Side-chain swaps in a minibinder against a TIGR02449 family protein

The target was a TIGR02449 family protein from Pseudomonadota.

Target sequence: MSVSLDHLEHKVEQILAVCASLRSENQALRANVTGLETENAALAKKIDVTRERLEALMTRLPDE

Starting binder sequence: SSKKIKKLKEKNELLALIIDIIESIIEGIENKKISYEELEDDIDDLEEKIEEAEEKIDEDDPEVLKKIVEKQKEALKLLKKIAKILKNN

All structures and effects described here were computed, and none was measured by experiment.

Round 1 assessed I22H/I82V/N89F, and the binder was predicted to fall far short of the starting design. Originally, binder Ile22 in helix 1 lay against target Thr50, Ile82 in helix 3 met target Leu57, Met58 and Leu61, and the terminal Asn89 grazed target Pro62. The variant could not be placed reliably. Poorer hydrophobic packing was a plausible cause, but no one swap could be blamed.

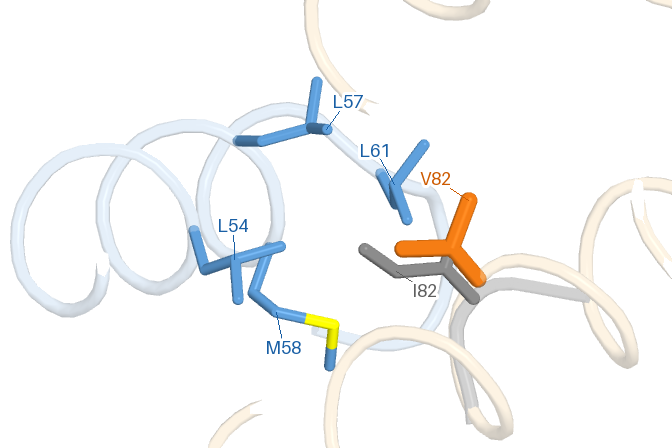
I82V laid onto the starting pose, with the old side chain gray, the new one orange and target Leu54, Leu57, Met58 and Leu61 blue. These views use one predicted model apiece and draw its polar contacts as dashes; the discussion ignores those that don't recur across predictions.

In round 2, variant L78A gave about the same predicted affinity and was not kept. Binder Leu78 in helix 3 had rested on target Leu54, whereas alanine only skimmed Leu54 and Met58. The leucine's bulk therefore seemed dispensable.

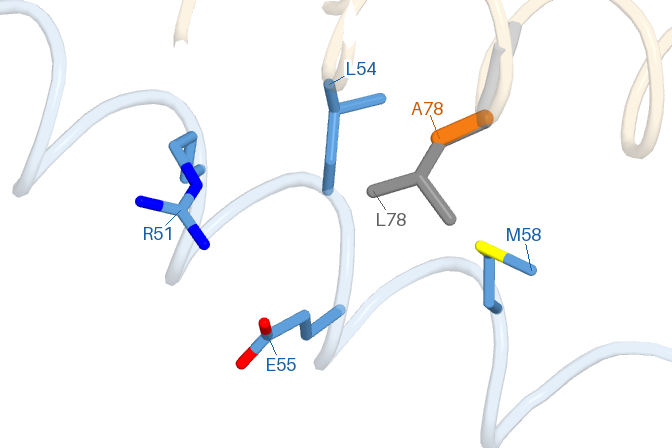
L78A beside target Arg51, Leu54, Glu55 and Met58.

For Q72M in round 3, predicted binding stayed put, and the starting design was retained. Both glutamine and methionine at this helix 3 position contacted target Ile47, while elsewhere binder Glu23 lost its hydrogen bond to target Thr50. A more hydrophobic partner for Ile47 brought no net benefit.

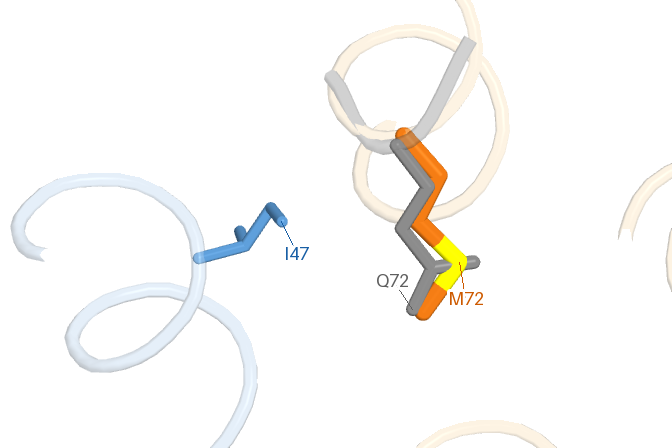
Q72M beside target Ile47.

With I26V/L65H/N89V installed in round 4, the design was modelled as a far inferior binder. Binder Ile26 in helix 1 had leaned on target Arg53 and Leu54, while Leu65 in helix 3 and Asn89 only brushed target Asn40 and Pro62, respectively. No dependable complex emerged. Shortening Ile26 may have cost useful packing, although that swap was not tested alone.

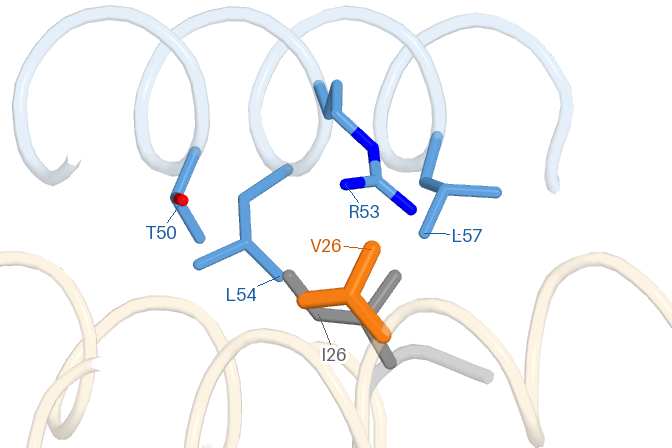
I26V among target Thr50, Arg53, Leu54 and Leu57.

Round 5 assessed E23M, which was predicted to perform like the best design so far and was set aside. In helix 1, methionine replaced the glutamate's hydrogen bond to target Thr50 with nonpolar contact. Binder Ile68 also gained target Ile47, and binder Ile5 lost target Val33. These exchanges apparently balanced out.

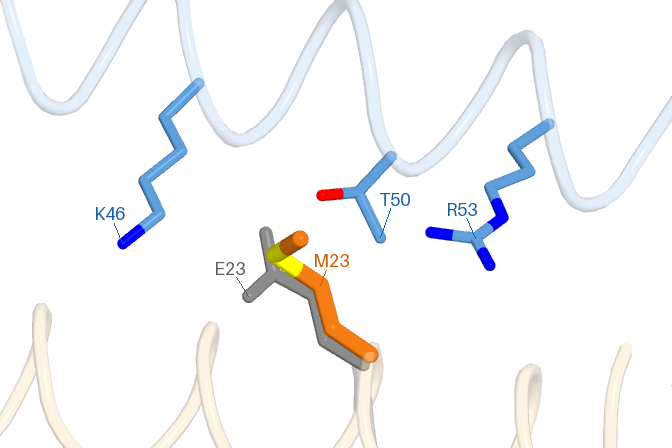
E23M near target Lys46, Thr50 and Arg53.

Variant L65Y, in round 6, left predicted affinity roughly level and was not adopted. Tyrosine, like leucine, scarcely reached target Asn40, so the ring added no evident packing. Binder Ile5 and Asn12 lost contact with target Val33 and Leu43, respectively, at no apparent cost.

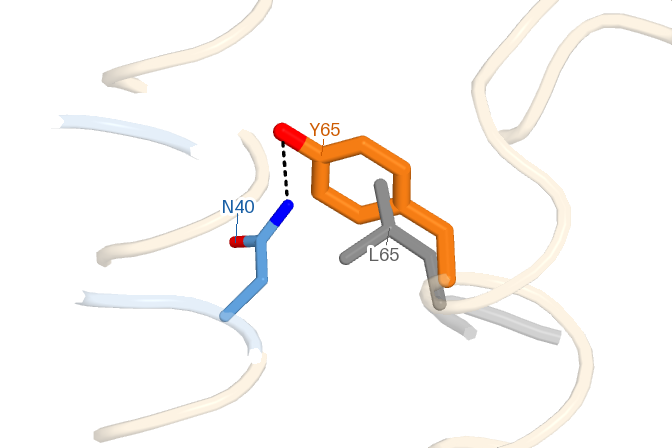
L65Y beside target Asn40.

For N12F in round 7, predicted binding went down sharply. Binder Asn12 in helix 1 had formed hydrogen bonds with target Glu39 and Asn40 and touched Leu43, whereas the variant had no trustworthy placement. An amide can both donate and accept hydrogen bonds, and the larger phenyl ring cannot replace them, which suggested that this site needed a compact polar side chain.

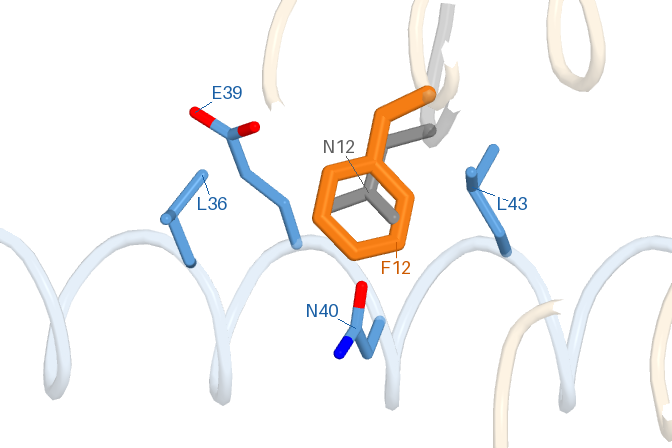
N12F among target Leu36, Glu39, Asn40 and Leu43.

With K9L installed in round 8, the design was expected to be an inferior binder. Binder Lys9 in helix 1 had lain against target Leu36, presumably through its long hydrocarbon stem. Leucine might have suited that neighbor, yet the variant's position was uncertain, and the contacts did not explain the loss.

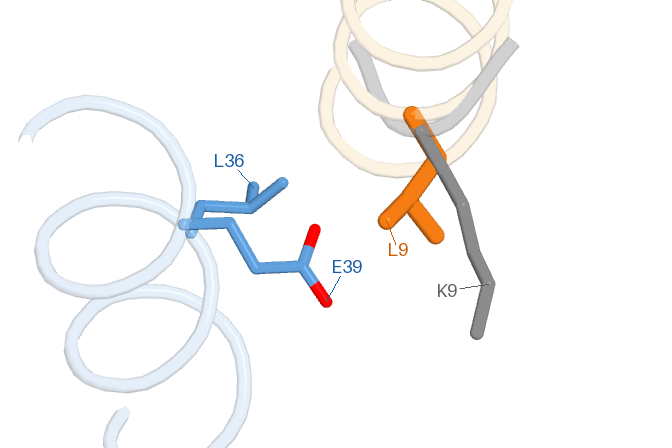
K9L near target Leu36 and Glu39.

Round 9 assessed I68L, and in the prediction the binder underperformed the best design so far. Binder Ile68 in helix 3 had fitted against target Leu43 and Ala44, and no reliable arrangement was found with leucine. Because the two side chains are hydrophobic isomers, the position of the branch probably mattered.

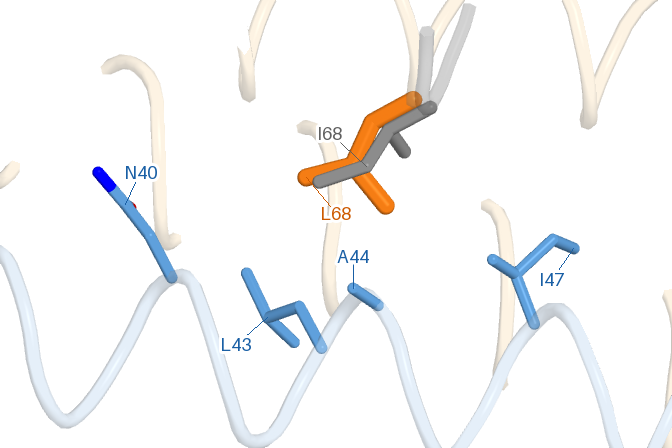
I68L among target Asn40, Leu43, Ala44 and Ile47.

In round 10, variant K9Y/L15F/K81W brought a large loss of predicted affinity. Binder Lys9 had contacted target Leu36, Leu15 in helix 1 had just reached target Leu43, and Lys81 in helix 3 had rested on target Met58. The new complex could not be modelled with confidence. The aromatic rings may have crowded the interface, but their effects could not be separated.

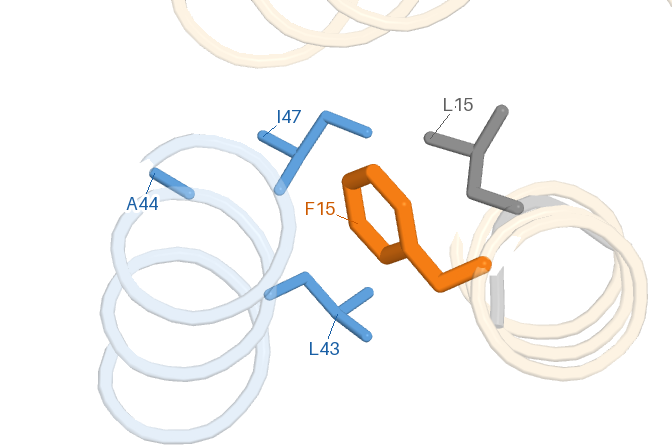
L15F laid onto the earlier pose, near target Leu43, Ala44 and Ile47.

For A16Q/E30T/I85Y in round 11, computed binding dropped steeply. In helix 1, binder Ala16 had made marginal contact with target Leu43, and Glu30 had formed a salt bridge with target Arg53. Binder Ile85 in helix 3 had met target Leu61. Threonine could not supply the charge for that bridge and the other swaps added bulk, but without a credible structure the cause remained open.

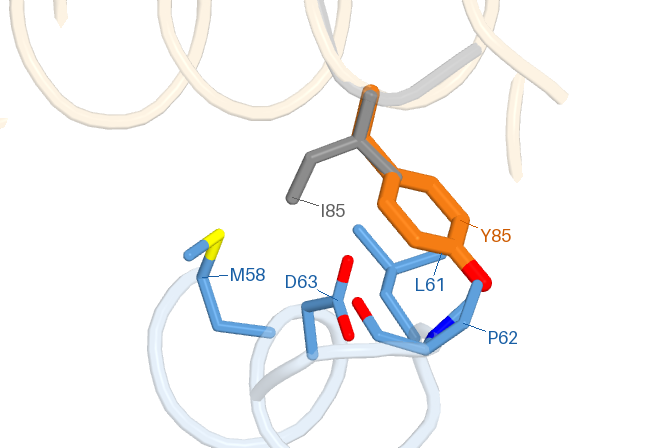
I85Y laid onto the earlier pose, near target Met58, Leu61, Pro62 and Asp63.

With S1H/L65F/I82V installed in round 12, the design was a weaker predicted binder, so the starting sequence remained the best design so far. Binder Ser1 and Leu65 had only grazed target Leu29 and Asn40, respectively, whereas Ile82 had nestled among target Leu57, Met58 and Leu61. The variant lacked a dependable placement. I82V had also featured in round 1, suggesting that valine was too short for this patch, although neither round isolated it.

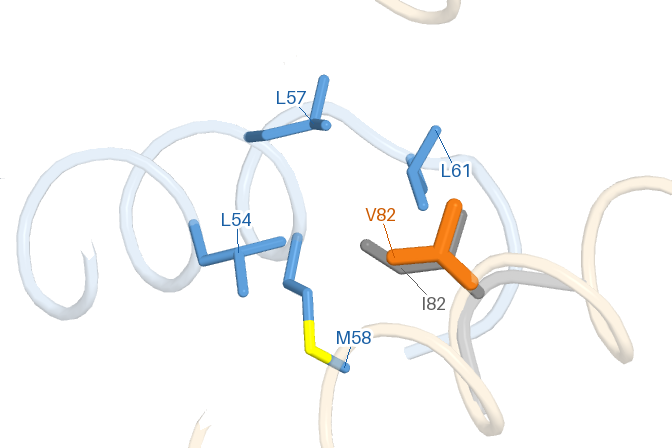
I82V among target Leu54, Leu57, Met58 and Leu61.

Round 13 assessed E23Y, and the binder was predicted to outperform the best design so far. Binder Glu23 had hydrogen-bonded to target Thr50. Tyr23 instead bonded to the backbone of target Lys46 and lay across Lys46, Val49 and Thr50. Binder Ile26 also gained target Thr50, while binder Lys71 lost its packing against target Asp48. Since methionine had made little difference here, the benefit probably came from combining a broad ring with a hydrogen-bonding hydroxyl. E23Y was carried forward.

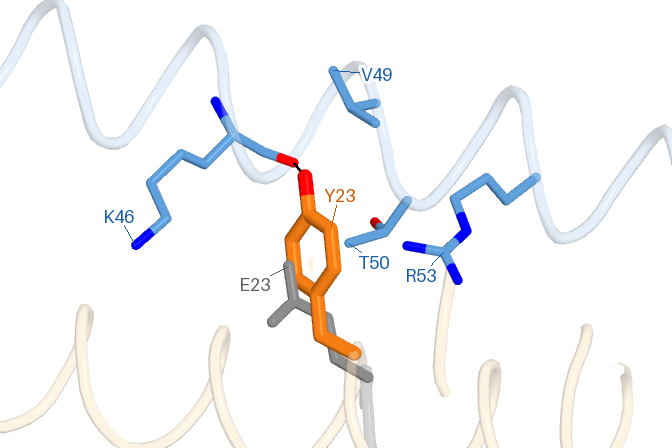
E23Y among target Lys46, Val49, Thr50 and Arg53.

In round 14, variant E27D/L65M/L78M gave a gain in predicted affinity over the Tyr23 design. In helix 1, binder Asp27 formed a salt bridge with target Arg53, which Glu27 had hardly touched. Binder Met65 settled against target Asn40 more fully than leucine had, and Met78 kept target Leu54 while extending to Glu55. The charge pair and the reach of the flexible methionines could each have contributed. All three swaps were carried forward.

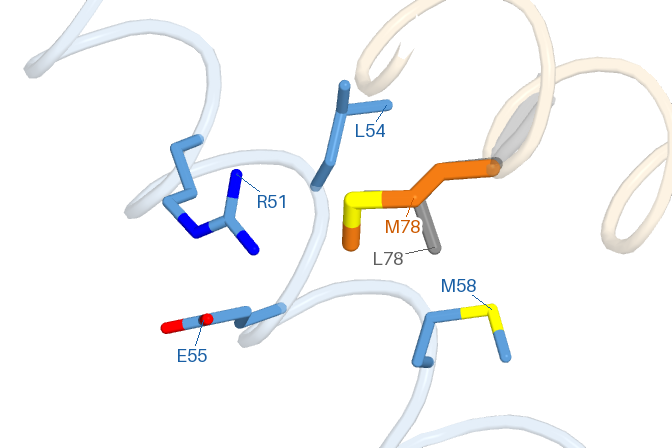
L78M beside target Arg51, Leu54, Glu55 and Met58.

For V64I/Q72D/E74V in round 15, predicted binding held about steady, and these helix 3 swaps were not kept. Binder Ile64 met target Asn40 as valine had, while Asp72 nearly lost the glutamine's contact with target Ile47. Val74 traded a salt bridge with target Arg51 for packing against it, and binder Met78 also reached Arg51. The new packing may have offset the losses.

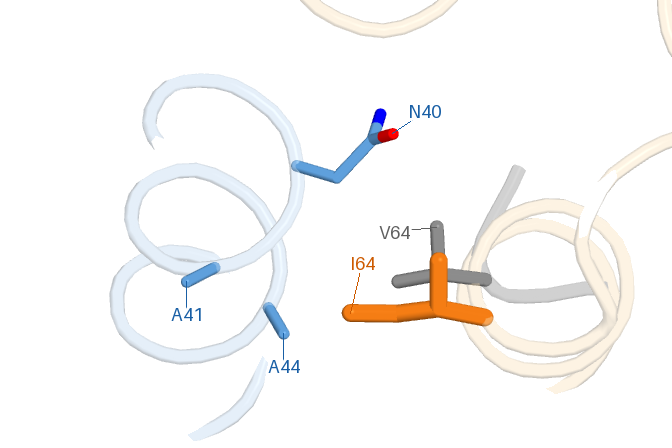
V64I near target Asn40, Ala41 and Ala44.

With L8I/Q72L/M78L installed in round 16, the design was modelled as a poorer binder than the best design so far and was dropped. Binder Ile8 in helix 1 and Leu72 preserved the contacts with target Leu36 and Ile47, respectively, while Leu78 held target Leu54 but gave up Glu55. Elsewhere, binder Ile85 gained target Met58, and binder Asn12 lost its hydrogen bond to target Glu39. Either lost contact could have mattered, and no swap was isolated.

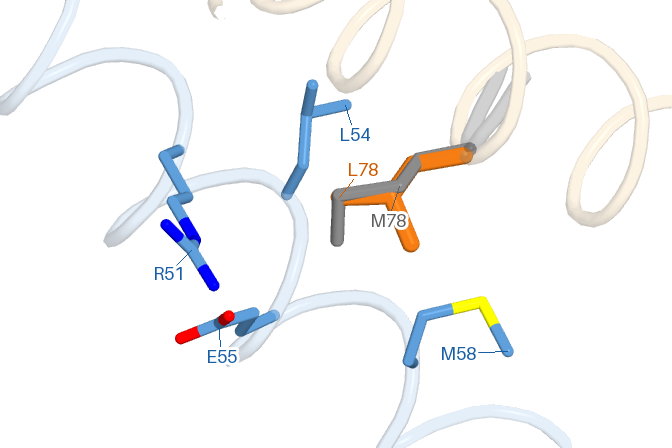
M78L beside target Arg51, Leu54, Glu55 and Met58.

The best design overall came from round 14 and carried E23Y/E27D/L65M/L78M. It was predicted to bind far better than the starting design, and its interface was modelled with moderate confidence.

Final binder sequence: SSKKIKKLKEKNELLALIIDIIYSIIDGIENKKISYEELEDDIDDLEEKIEEAEEKIDEDDPEVMKKIVEKQKEALKMLKKIAKILKNN

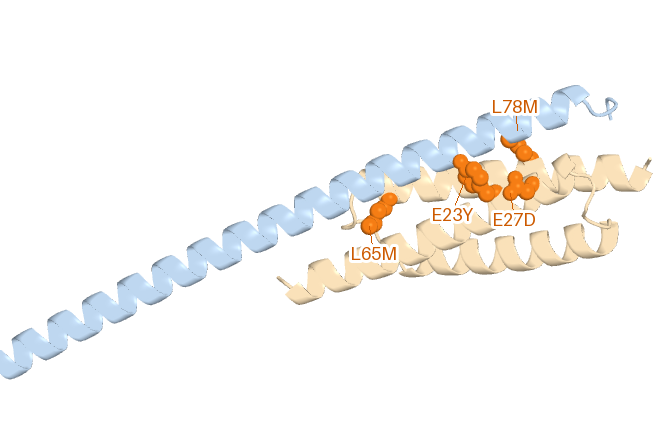
The whole final complex, with the target pale blue, the binder pale orange and side chains that differ from the start as orange spheres.

Taken together, the predictions favored a binder whose helices 1 and 3 laid closely fitting hydrophobic side chains along the helical target. Binder Ile19 and Ile68 covered the region around target Leu43, Ile22 and Ile26 the stretch from target Thr50 to Leu54, and Ile82 and Ile85 the patch around target Leu61. Single swaps supported tyrosine at binder position 23, for both packing and a backbone hydrogen bond, and a small polar residue at 12, facing target Glu39 and Asn40. They also favored isoleucine at 68 and lysine at 9 over leucine. Acidic residues at binder positions 27 and 30, paired with target Arg53, and methionines at 65 and 78 had support only from combined swaps, while positions 65, 72 and 78 tolerated some variety. The predictions argued against phenylalanine at 12 and, less certainly, against shortening interface isoleucines to valine or adding several bulky side chains at once.